An arginine sits where a short loop runs into a helix on the FAD assembly factor SdhE from Hyphomicrobiales, with a glutamate and a hydrophobic patch beside it. This surface was the target for an antibody Fv, which was mutated step by step. All structures and binding effects described here were computed by a model, not measured at the bench.

Target sequence: MNMRDCNVTTPADRDSTPADESRRRKLGFRCWHRGTREMDLLLGRFADANLAAMSDAEVAELERLVEAPDPELFGWIAGTRPVPANYDTPMLAAIRDFHRRHPVSGAI

Starting design: VH: QVQLQQSGAELVRPGASVTLSCKASGYTPLVPEIHWVKQTPVHGLEWIGTIAPEHGFTAYNQKFKGKAILTAGKSSSTAYMELRSLTSEDSAVYYCTGGLEGFGYWGQGTLVTVSA VL: DVVMTQTPLSLPVSLGDQASISCRSSQSVQDGFGITWLHWYLQKPGQSPNLLIYKASNRYSGVPDRFSGSGSGTDFTLKISRVEAEDLGVYFCSQDRFRPPTFGGGTKLEIK

Predicted complex (target, then binder):
């Protein structure tokens, strides 16, 4: 357990409302429906693995991040474009780390 | 191996609706998405849409929006496609299919014949 | 939508011949990682389509090595080095980089 997880809750212990569940479902939908295969896989697979366990602050950060244009977001995650300071966030780092461990092309 | 088993042939009248089913079984029924494809001699193979059974989320080819409705039963590993307001243009073989890198798993197809 | 154009529409061959089928996409199906989302399917008479080649050049499980795929960007070729009777049917190319995924019109491989 790291310092980030000192007060970790499990999915079963999370307080959720119908509005919170609807918000997360909408975000998962947006992650899977980018319109290109590579972006669907990059964001959708990340959302499937992580979205249920995110805090509300992390959900808000992901919601903001997916508003960025896909060519920019792709470049930031793939490492072909520098990350602007306003997007240099723990959420982007988590997506980049997830992609490094689980590349869109499959095994490394 | 994932196996997809589709429901049997349908003979229906214009204006009716029909619901087709696609049941996943085998190695693991956890298929990320189940896709539906229409085949006719005139238009060949056309992608209708997809459903992610675990999430219930759908995406549609705009051409089939309002014609096809995709649903899923999570506990049964079954996907459904309803075809509404049938016309002779809807007569076709319909496949369910899946796979991450190309469609590696196909159902056997369901023939729908719309006849007065 | 990405239009997939196959040629020829019909390809009569003798058994043992080499066969070559062309597919052209209306825009590049290669993504920013260099992955080409172009696939080939064979539909034998009375059967569903079966995946033959994925990502332009990879043979699917159980596909004989007489099948090979090549090409990049917008121009792709499927070759069969020595046609056998079990190879007869309709071949389709397809792209799934862009939604909706789209298919070529098909090429019927048949005996002269």
């Amino acid at each position: 357990m790291n310092m980030r997880d000192c007060n970790v809750t499990t999915p079963a212990d999370r307080d959720s409302t119908p509005a919170d569940e609807s918000r997360r479902r909408k975000l998962g939908f947006r992650c899977w429906h980018r319109g290109t295969r590579e972006m669907d896989l990059l964001l959708g697979r990340f959302a499937d693995a992580n979205l249920a366990a995110m805090s509300d602050a992390e959900v808000a950060e992901l919601e903001r991040l997916v508003e960025a244009p896909d060519p920019e977001l792709f470049g930031w995650i793939a490492g072909t474009r520098p990350v602007p300071a306003n997007y240099d966030t723990p959420m982007l780092a988590a997506i980049r780390d997830f992609h490094r461990r689980h590349p869109v092309s499959g095994a490394i | 191996q994932v196996q997809l088993q589709q429901s049997g042939a349908e003979l229906v009248r214009p204006g009716a609706s029909v619901t087709l089913s696609c049941k996943a079984s085998g190695y693991t029924p956890l298929v990320p998405e189940i896709h539906w494809v229409k085949q006719t001699p005139v238009h060949g193979l056309e992608w209708i849409g997809t459903i992610a059974p675990e999430h219930g989320f759908t995406a549609y080819n705009q051409k089939f929006k309002g014609k096809a409705i995709l649903t899923a039963g999570k506990s049964s590993s079954t996907a459904y496609m309803e075809l509404r307001s049938l016309t002779s243009e809807d007569s076709a073989v319909y496949y369910c299919t899946g796979g991450l890198e190309g469609f590696g798993y196909w159902g056997q197809g369901t023939l729908v014949t719309v006849s007065a | 939508d990405v239009v997939m154009t196959q040629t020829p529409l019909s390809l009569p061959v003798s058994l043992g011949d080499q066969a070559s089928i062309s597919c052209r996409s209306s825009q590049s199906v290669q993504d920013g990682f260099g992955i080409t989302w172009l696939h080939w399917y064979l539909q034998k008479p009375g059967q569903s389509p079966n995946l033959l080649i994925y990502k332009a050049s990879n043979r699917y499980s159980g596909v004989p090595d007489r099948f090979s795929g090549s090409g990049s960007g917008t121009d792709f070729t499927l070759k069969i080095s020595r046609v056998e009777a079990e190879d007869l049917g309709v071949y389709f190319c397809s792209q799934d980089r862009f939604r909706p995924p789209t298919f070529g019109g098909g090429t019927k491989l048949e005996i002269k």

Numbering is sequential along each chain and follows no antibody scheme. Binder residues always carry VH or VL, and all others belong to the target.

In the starting design, that arginine, R37, hydrogen-bonded to the backbone of VH L100 and lay against VL W37. CDR-L3 ran along the preceding target loop, CDR-L1 covered the patch around L42, F74 and V104, and CDR-H2 reached the helix carrying R25 and F29.

## Mutant 1: VH T58→A

VH T58, in CDR-H2, only grazed F29 and H33. When introduced into this binder, VH T58→A improved predicted binding, and it was carried forward.

The alanine still only brushed F29, but the pose shifted: VH E33 gained a hydrogen bond to H33, and VL R99 settled against G35. Any benefit was probably indirect, arising from how the Fv sat on the target.

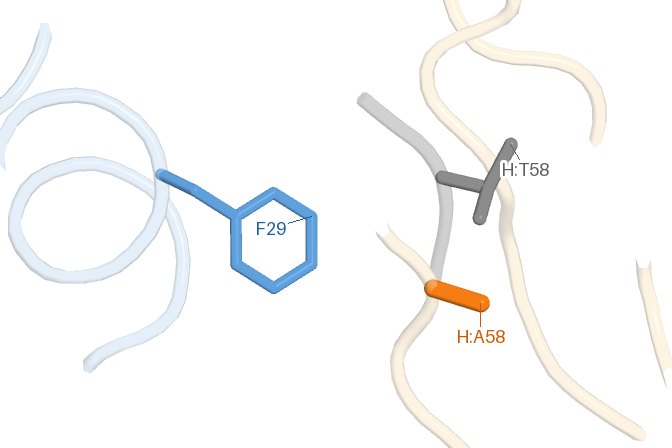
VH T58→A beside target F29, with the old side chain gray, the new one orange and the target in blue. Only one of the repeated predictions is pictured each time, with dashes for its possible hydrogen bonds; the text follows the consensus of the predictions, so the two can differ.

## Mutant 2: VH E33→H + VH F57→V + VL R97→Y

VH E33 hydrogen-bonded to H33, and VH F57 rested on R25, K26 and F29. VL R97 paired its backbone with that of R37 and formed a salt bridge with E38. Versus the best design so far, this mutant was predicted to be a far weaker binder.

The model could not place it with confidence, leaving no new contacts to read. Losing a salt bridge, a hydrogen bond and side-chain bulk together is a plausible cause, but the blame could not be divided.

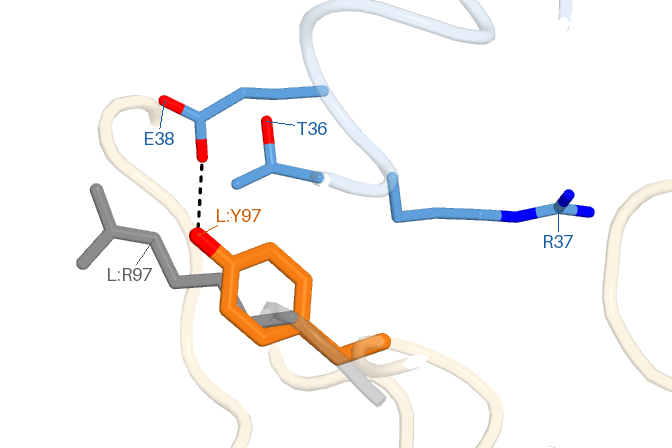
VL R97→Y with target T36, R37 and E38.

## Mutant 3: VH F57→L + VH A58→T + VL R99→K

VH F57 lay across R25, K26 and F29, while VH A58 skimmed F29. VL R99 touched H33 and G35, shared a backbone hydrogen bond with G35 and formed a salt bridge with D40. The computed effect on binding was roughly neutral, and the mutations were not kept.

Leucine covered the same residues as phenylalanine, threonine skimmed F29, and lysine kept the links to G35 and D40, though not H33. The leucine and lysine looked like adequate substitutes, although a gain from either could have masked a cost of restoring threonine.

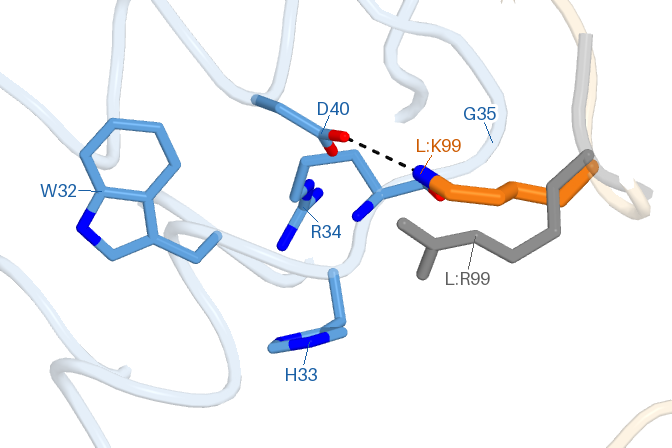
VL R99→K with target W32, H33, R34, G35 and D40.

## Mutant 4: VH E101→I + VL F33→I + VL I35→N

VH E101 leaned on I108. VL F33 nestled among E38, L42, F74, H99 and V104, and VL I35 met V104 and S105. Introduced together, these mutations impaired predicted binding.

VH I101 still met I108, but VL I33 reached only F74 and VL N35 only S105. New packing elsewhere, on L41, V104 and I108, did not compensate. The likeliest explanation is that smaller or more polar side chains in CDR-L1 left the hydrophobic patch poorly covered.

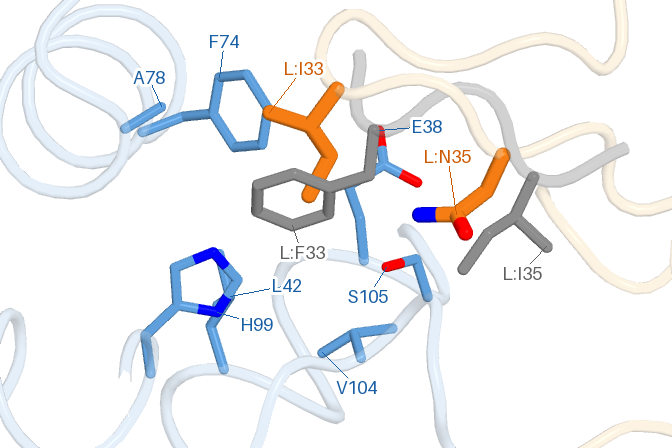
VL F33→I + VL I35→N with target E38, L42, F74, H99, V104 and S105.

## Mutant 5: VH L100→Y + VL D31→G + VL I35→L

VH L100 hydrogen-bonded to R37 through its backbone, VL D31 sat against the like-charged E38, and VL I35 touched V104 and S105. Compared with the best design so far, this mutant was expected to bind much more weakly.

VH Y100 kept the backbone bond and reached W32 and I108, VL L35 kept the old contacts, and VL G31 hardly met E38. However, the pose moved, parting VL R99 from G35 and VL F33 from E38. The bulky tyrosine or the flexible glycine may have unseated the light chain, outweighing any relief of charge repulsion.

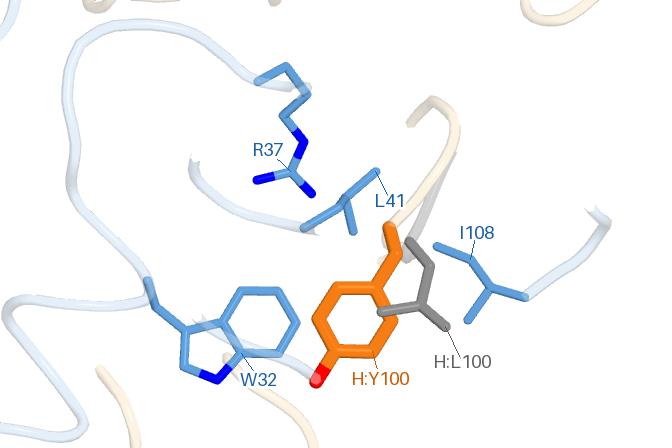
VH L100→Y with target W32, R37, L41 and I108, the old binder overlaid on the new pose.

## Mutant 6: VL R99→S

VL R99 contacted H33, held G35 backbone to backbone and paired with D40. The modelled effect of serine here was about neutral for binding, so the arginine stayed.

Serine gave up the salt bridge and the H33 contact but kept its hydrogen bond and packing with G35. This suggests that the backbone contact mattered more here than the charge. Salt bridges often yield little, because both partners must shed water to form them.

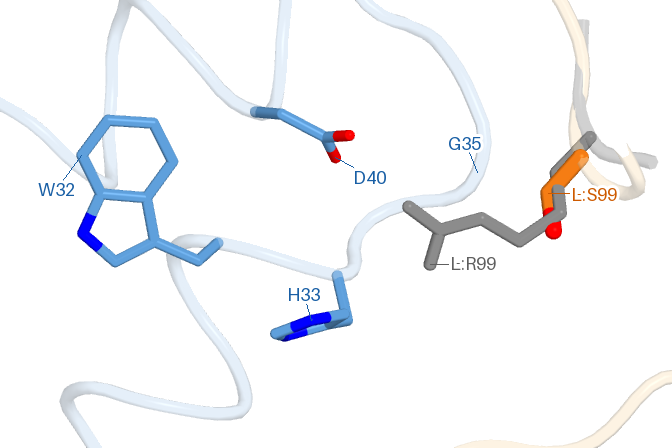
VL R99→S with target W32, H33, G35 and D40.

## Mutant 7: VH A59→D

VH A59, in CDR-H2, made only glancing contact with F29 and H33. Placed in this binder, VH A59→D had no clear effect on predicted binding and was set aside.

Aspartate pressed more closely on both residues, while VL R99 lost its contact with H33. The gain and the loss may have cancelled.

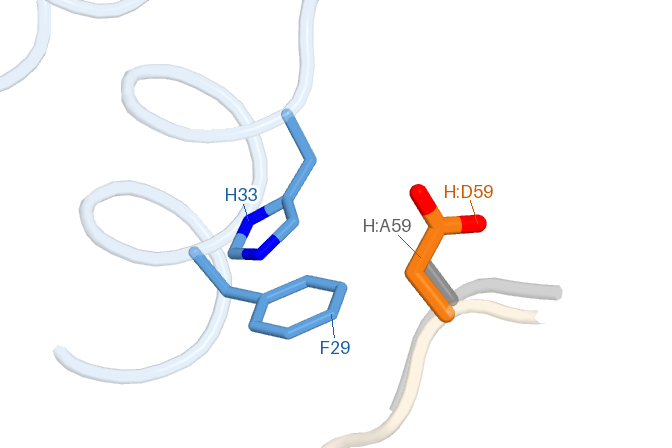
VH A59→D with target F29 and H33.

## Mutant 8: VH F57→Y + VL D31→S

VH F57 covered R25, K26 and F29, and VL D31 adjoined E38. Against the best design so far, this mutant was predicted to be much the weaker binder.

Tyrosine kept the packing and added hydrogen bonds to S22, and serine touched E38 without a like charge. The only contact lost was between VL F33 and H99, which hardly explains so large a drop. Mutant 5 had also replaced VL D31, hinting that the aspartate was useful, but neither mutant isolated it.

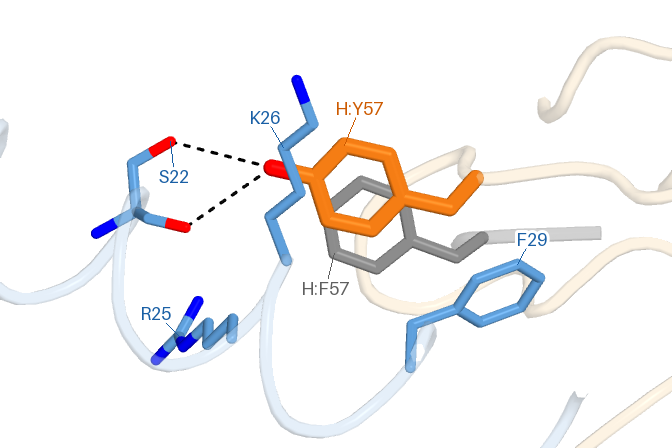
VH F57→Y with target S22, R25, K26 and F29.

## Mutant 9: VH A58→M + VL D96→Y + VL R99→L

VH A58 lay at the edge of F29 and VL D96 at the edge of R37, while VL R99 engaged H33, G35 and D40. The computed effect was strongly unfavorable for binding.

In a shifted pose, the VH M58 backbone bonded to H33, VL Y96 lay against R37, and VH E33 swapped H33 for a salt bridge with R37. VL L99 had no stable contact, and CDR-H2 let go of R25. Since serine had been tolerated in place of VL R99, the lost charge alone was an unlikely cause. Added bulk may have pushed CDR-L3 off the target loop.

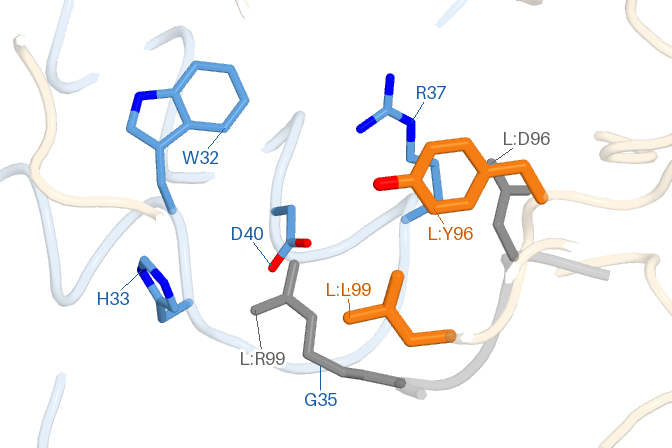
VL R99→L + VL D96→Y with target W32, H33, G35, R37 and D40.

## Mutant 10: VH T28→I + VL F33→W + VL R97→V

VH T28, in CDR-H1, had no lasting contact with the target. VL F33 filled the hydrophobic patch, and VL R97 held R37 and E38. When introduced, these mutations severely impaired predicted binding.

No reliable pose emerged. Tryptophan may have been too large for the patch, and valine could not pair with the charge of E38. Mutant 2 had also lost both VL R97 and a dependable pose, which implicates that arginine without proving the case.

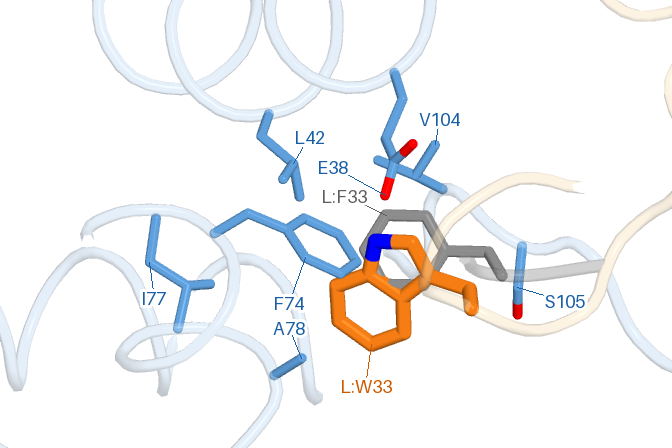
VL F33→W with target E38, L42, F74 and V104.

## Mutant 11: VH T28→E + VL W37→Y + VL D96→Q

VH T28 made no consistent contact, the framework residue VL W37 lay against R37 and L41, and VL D96 grazed R37. Versus the best design so far, this mutant was modelled as the weaker binder.

Each new side chain behaved much like its predecessor, but the pose shifted. VL F33 lost E38, while VH H55 reached F29 and VL R99 bonded to the H33 backbone. The smaller aromatic ring may have supported the target less well, though the contacts left the cause unclear.

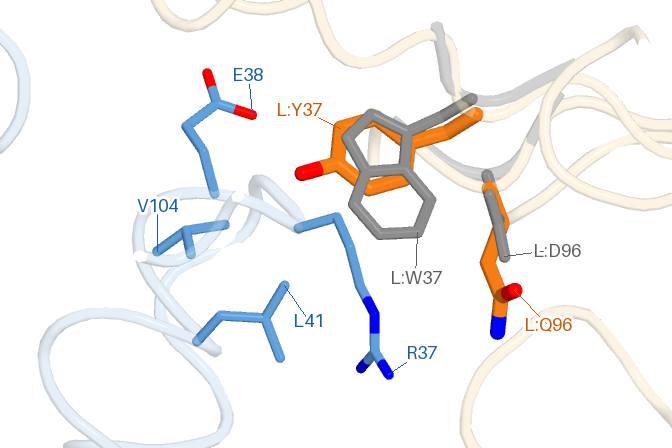
VL W37→Y + VL D96→Q with target R37, E38, L41 and V104.

## Mutant 12: VL W37→Q

The indole of VL W37 spanned R37 and L41. The predicted effect of glutamine in its place was unfavorable for binding.

Glutamine kept R37 but lost L41, and VL I35 slipped off V104. A new hydrogen bond from the VL G32 backbone to E38 did not make up for this. This single mutation suggests that the position needed a broad, largely nonpolar surface, which would also fit the result with tyrosine.

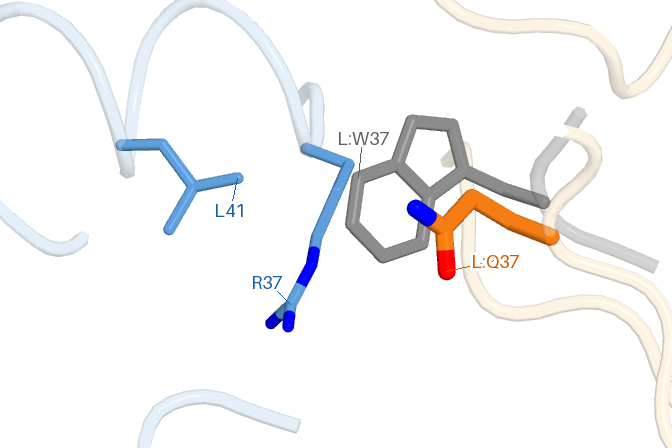
VL W37→Q with target R37 and L41.

## Mutant 13: VH P29→D + VH F57→L + VH E101→R

VH P29 had no regular contact with the target, VH F57 lay on R25, K26 and F29, and VH E101 touched I108. In this binder, the mutations left predicted binding about the same and were not retained.

VH D29 remained uninvolved, VH L57 held only F29, and VH R101 scarcely reached I108, which VL K55 now touched. Tolerance of a charge reversal suggests that the negative charge of VH E101 was not essential.

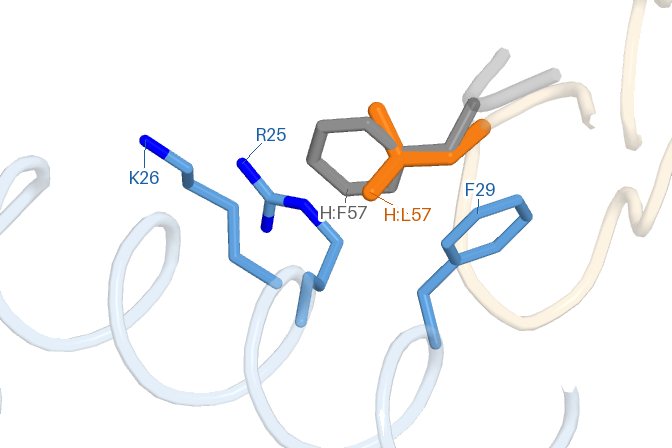
VH F57→L with target R25, K26 and F29.

## Mutant 14: VH E101→I + VL R99→K

VH E101, in CDR-H3, set a charged side chain against the nonpolar I108, and VL R99 contacted H33, G35 and D40. Relative to the best design so far, this mutant was predicted to be the stronger binder, and both mutations were carried forward.

VH I101 lay against I108, VL I35 exchanged V104 for I108, and VL K55 bonded to the I108 backbone. VL K99 kept G35 and D40 and added a hydrogen bond to the R34 backbone, while VH E33 drew against H33.

A more hydrophobic setting for I108 plausibly helped, as may the fit of lysine against the loop. Both mutations had appeared before, in mutants 3 and 4, where their companions may have hidden a benefit.

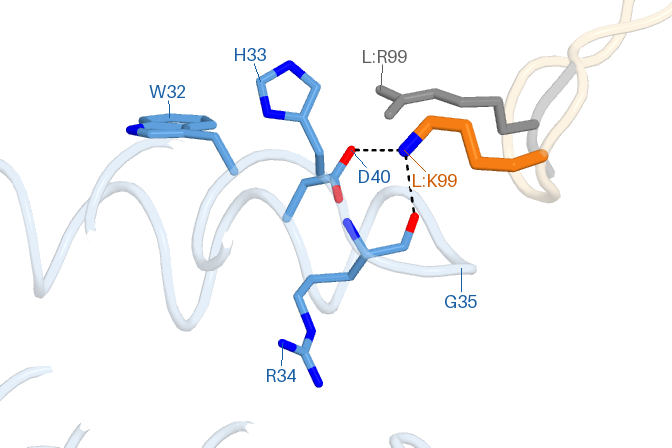
VL R99→K with target W32, H33, R34, G35 and D40.

## Mutant 15: VH H55→Y + VH F57→L + VL G32→P

VH H55 rested on R25, VH F57 covered R25, K26 and F29, and VL G32 just reached F74. Introduced together, these mutations improved predicted binding and were kept.

Tyrosine and leucine preserved the CDR-H2 contacts, while proline fitted against E38 and F74. Proline may have both added surface and stiffened CDR-L1, and tyrosine is well suited to lying against an arginine. None was tested alone, so the credit belongs to the set.

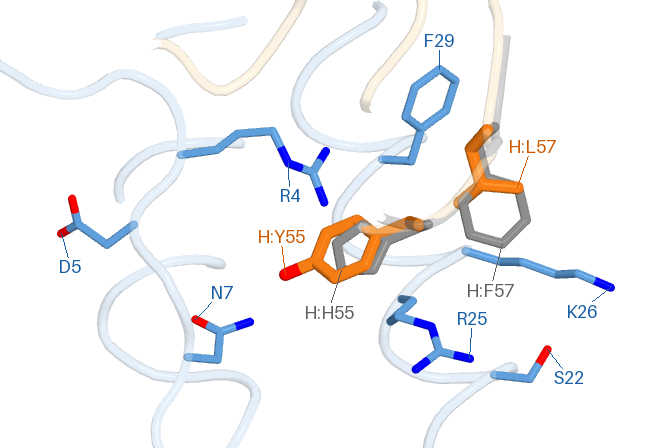
VH F57→L + VH H55→Y with target S22, R25, K26 and F29.

## The resulting design

Mutant 15 was the best overall and was predicted to bind far better than the start. It carried VH H55→Y + VH F57→L + VH T58→A + VH E101→I + VL G32→P + VL R99→K.

Final design: VH: QVQLQQSGAELVRPGASVTLSCKASGYTPLVPEIHWVKQTPVHGLEWIGTIAPEYGLAAYNQKFKGKAILTAGKSSSTAYMELRSLTSEDSAVYYCTGGLIGFGYWGQGTLVTVSA VL: DVVMTQTPLSLPVSLGDQASISCRSSQSVQDPFGITWLHWYLQKPGQSPNLLIYKASNRYSGVPDRFSGSGSGTDFTLKISRVEAEDLGVYFCSQDRFKPPTFGGGTKLEIK

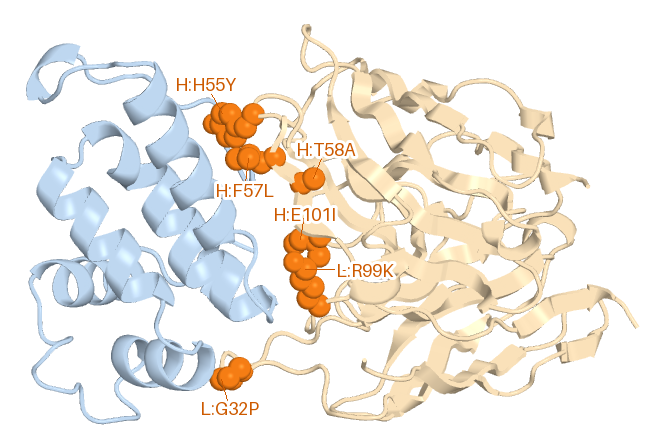
The whole final complex, with the target pale blue, the binder pale orange and side chains that differ from the start as orange spheres.

## What this target wants

The predictions favored a light chain that gripped the stretch from G35 to E38. VL R97 supplied a backbone bond to R37 and a salt bridge to E38, VL F98 lay on T36, and VL K99 bonded to the G35 backbone, a job arginine and serine also managed. The backbone of VH L100 held R37 as well.

Around this polar core, they favored well-fitted hydrophobic side chains: VL W37 on R37 and L41, VL F33 among L42, F74 and V104, VL P32 beside F74, and VH I101 with VL I35 on I108. In CDR-H2, the favored combination set VH Y55 and VH L57 along the helix bearing R25 and F29, next to a small VH A58.

The clearest thing to avoid was replacing VL W37 with a smaller, polar residue. Mutants that replaced VL R97 or VL D31, resized VL F33, or put tyrosine in place of VH L100 or VL D96 were also predicted to bind worse, although those changes always came with others. Extra contacts did not pay when the light chain lost its seat on the target.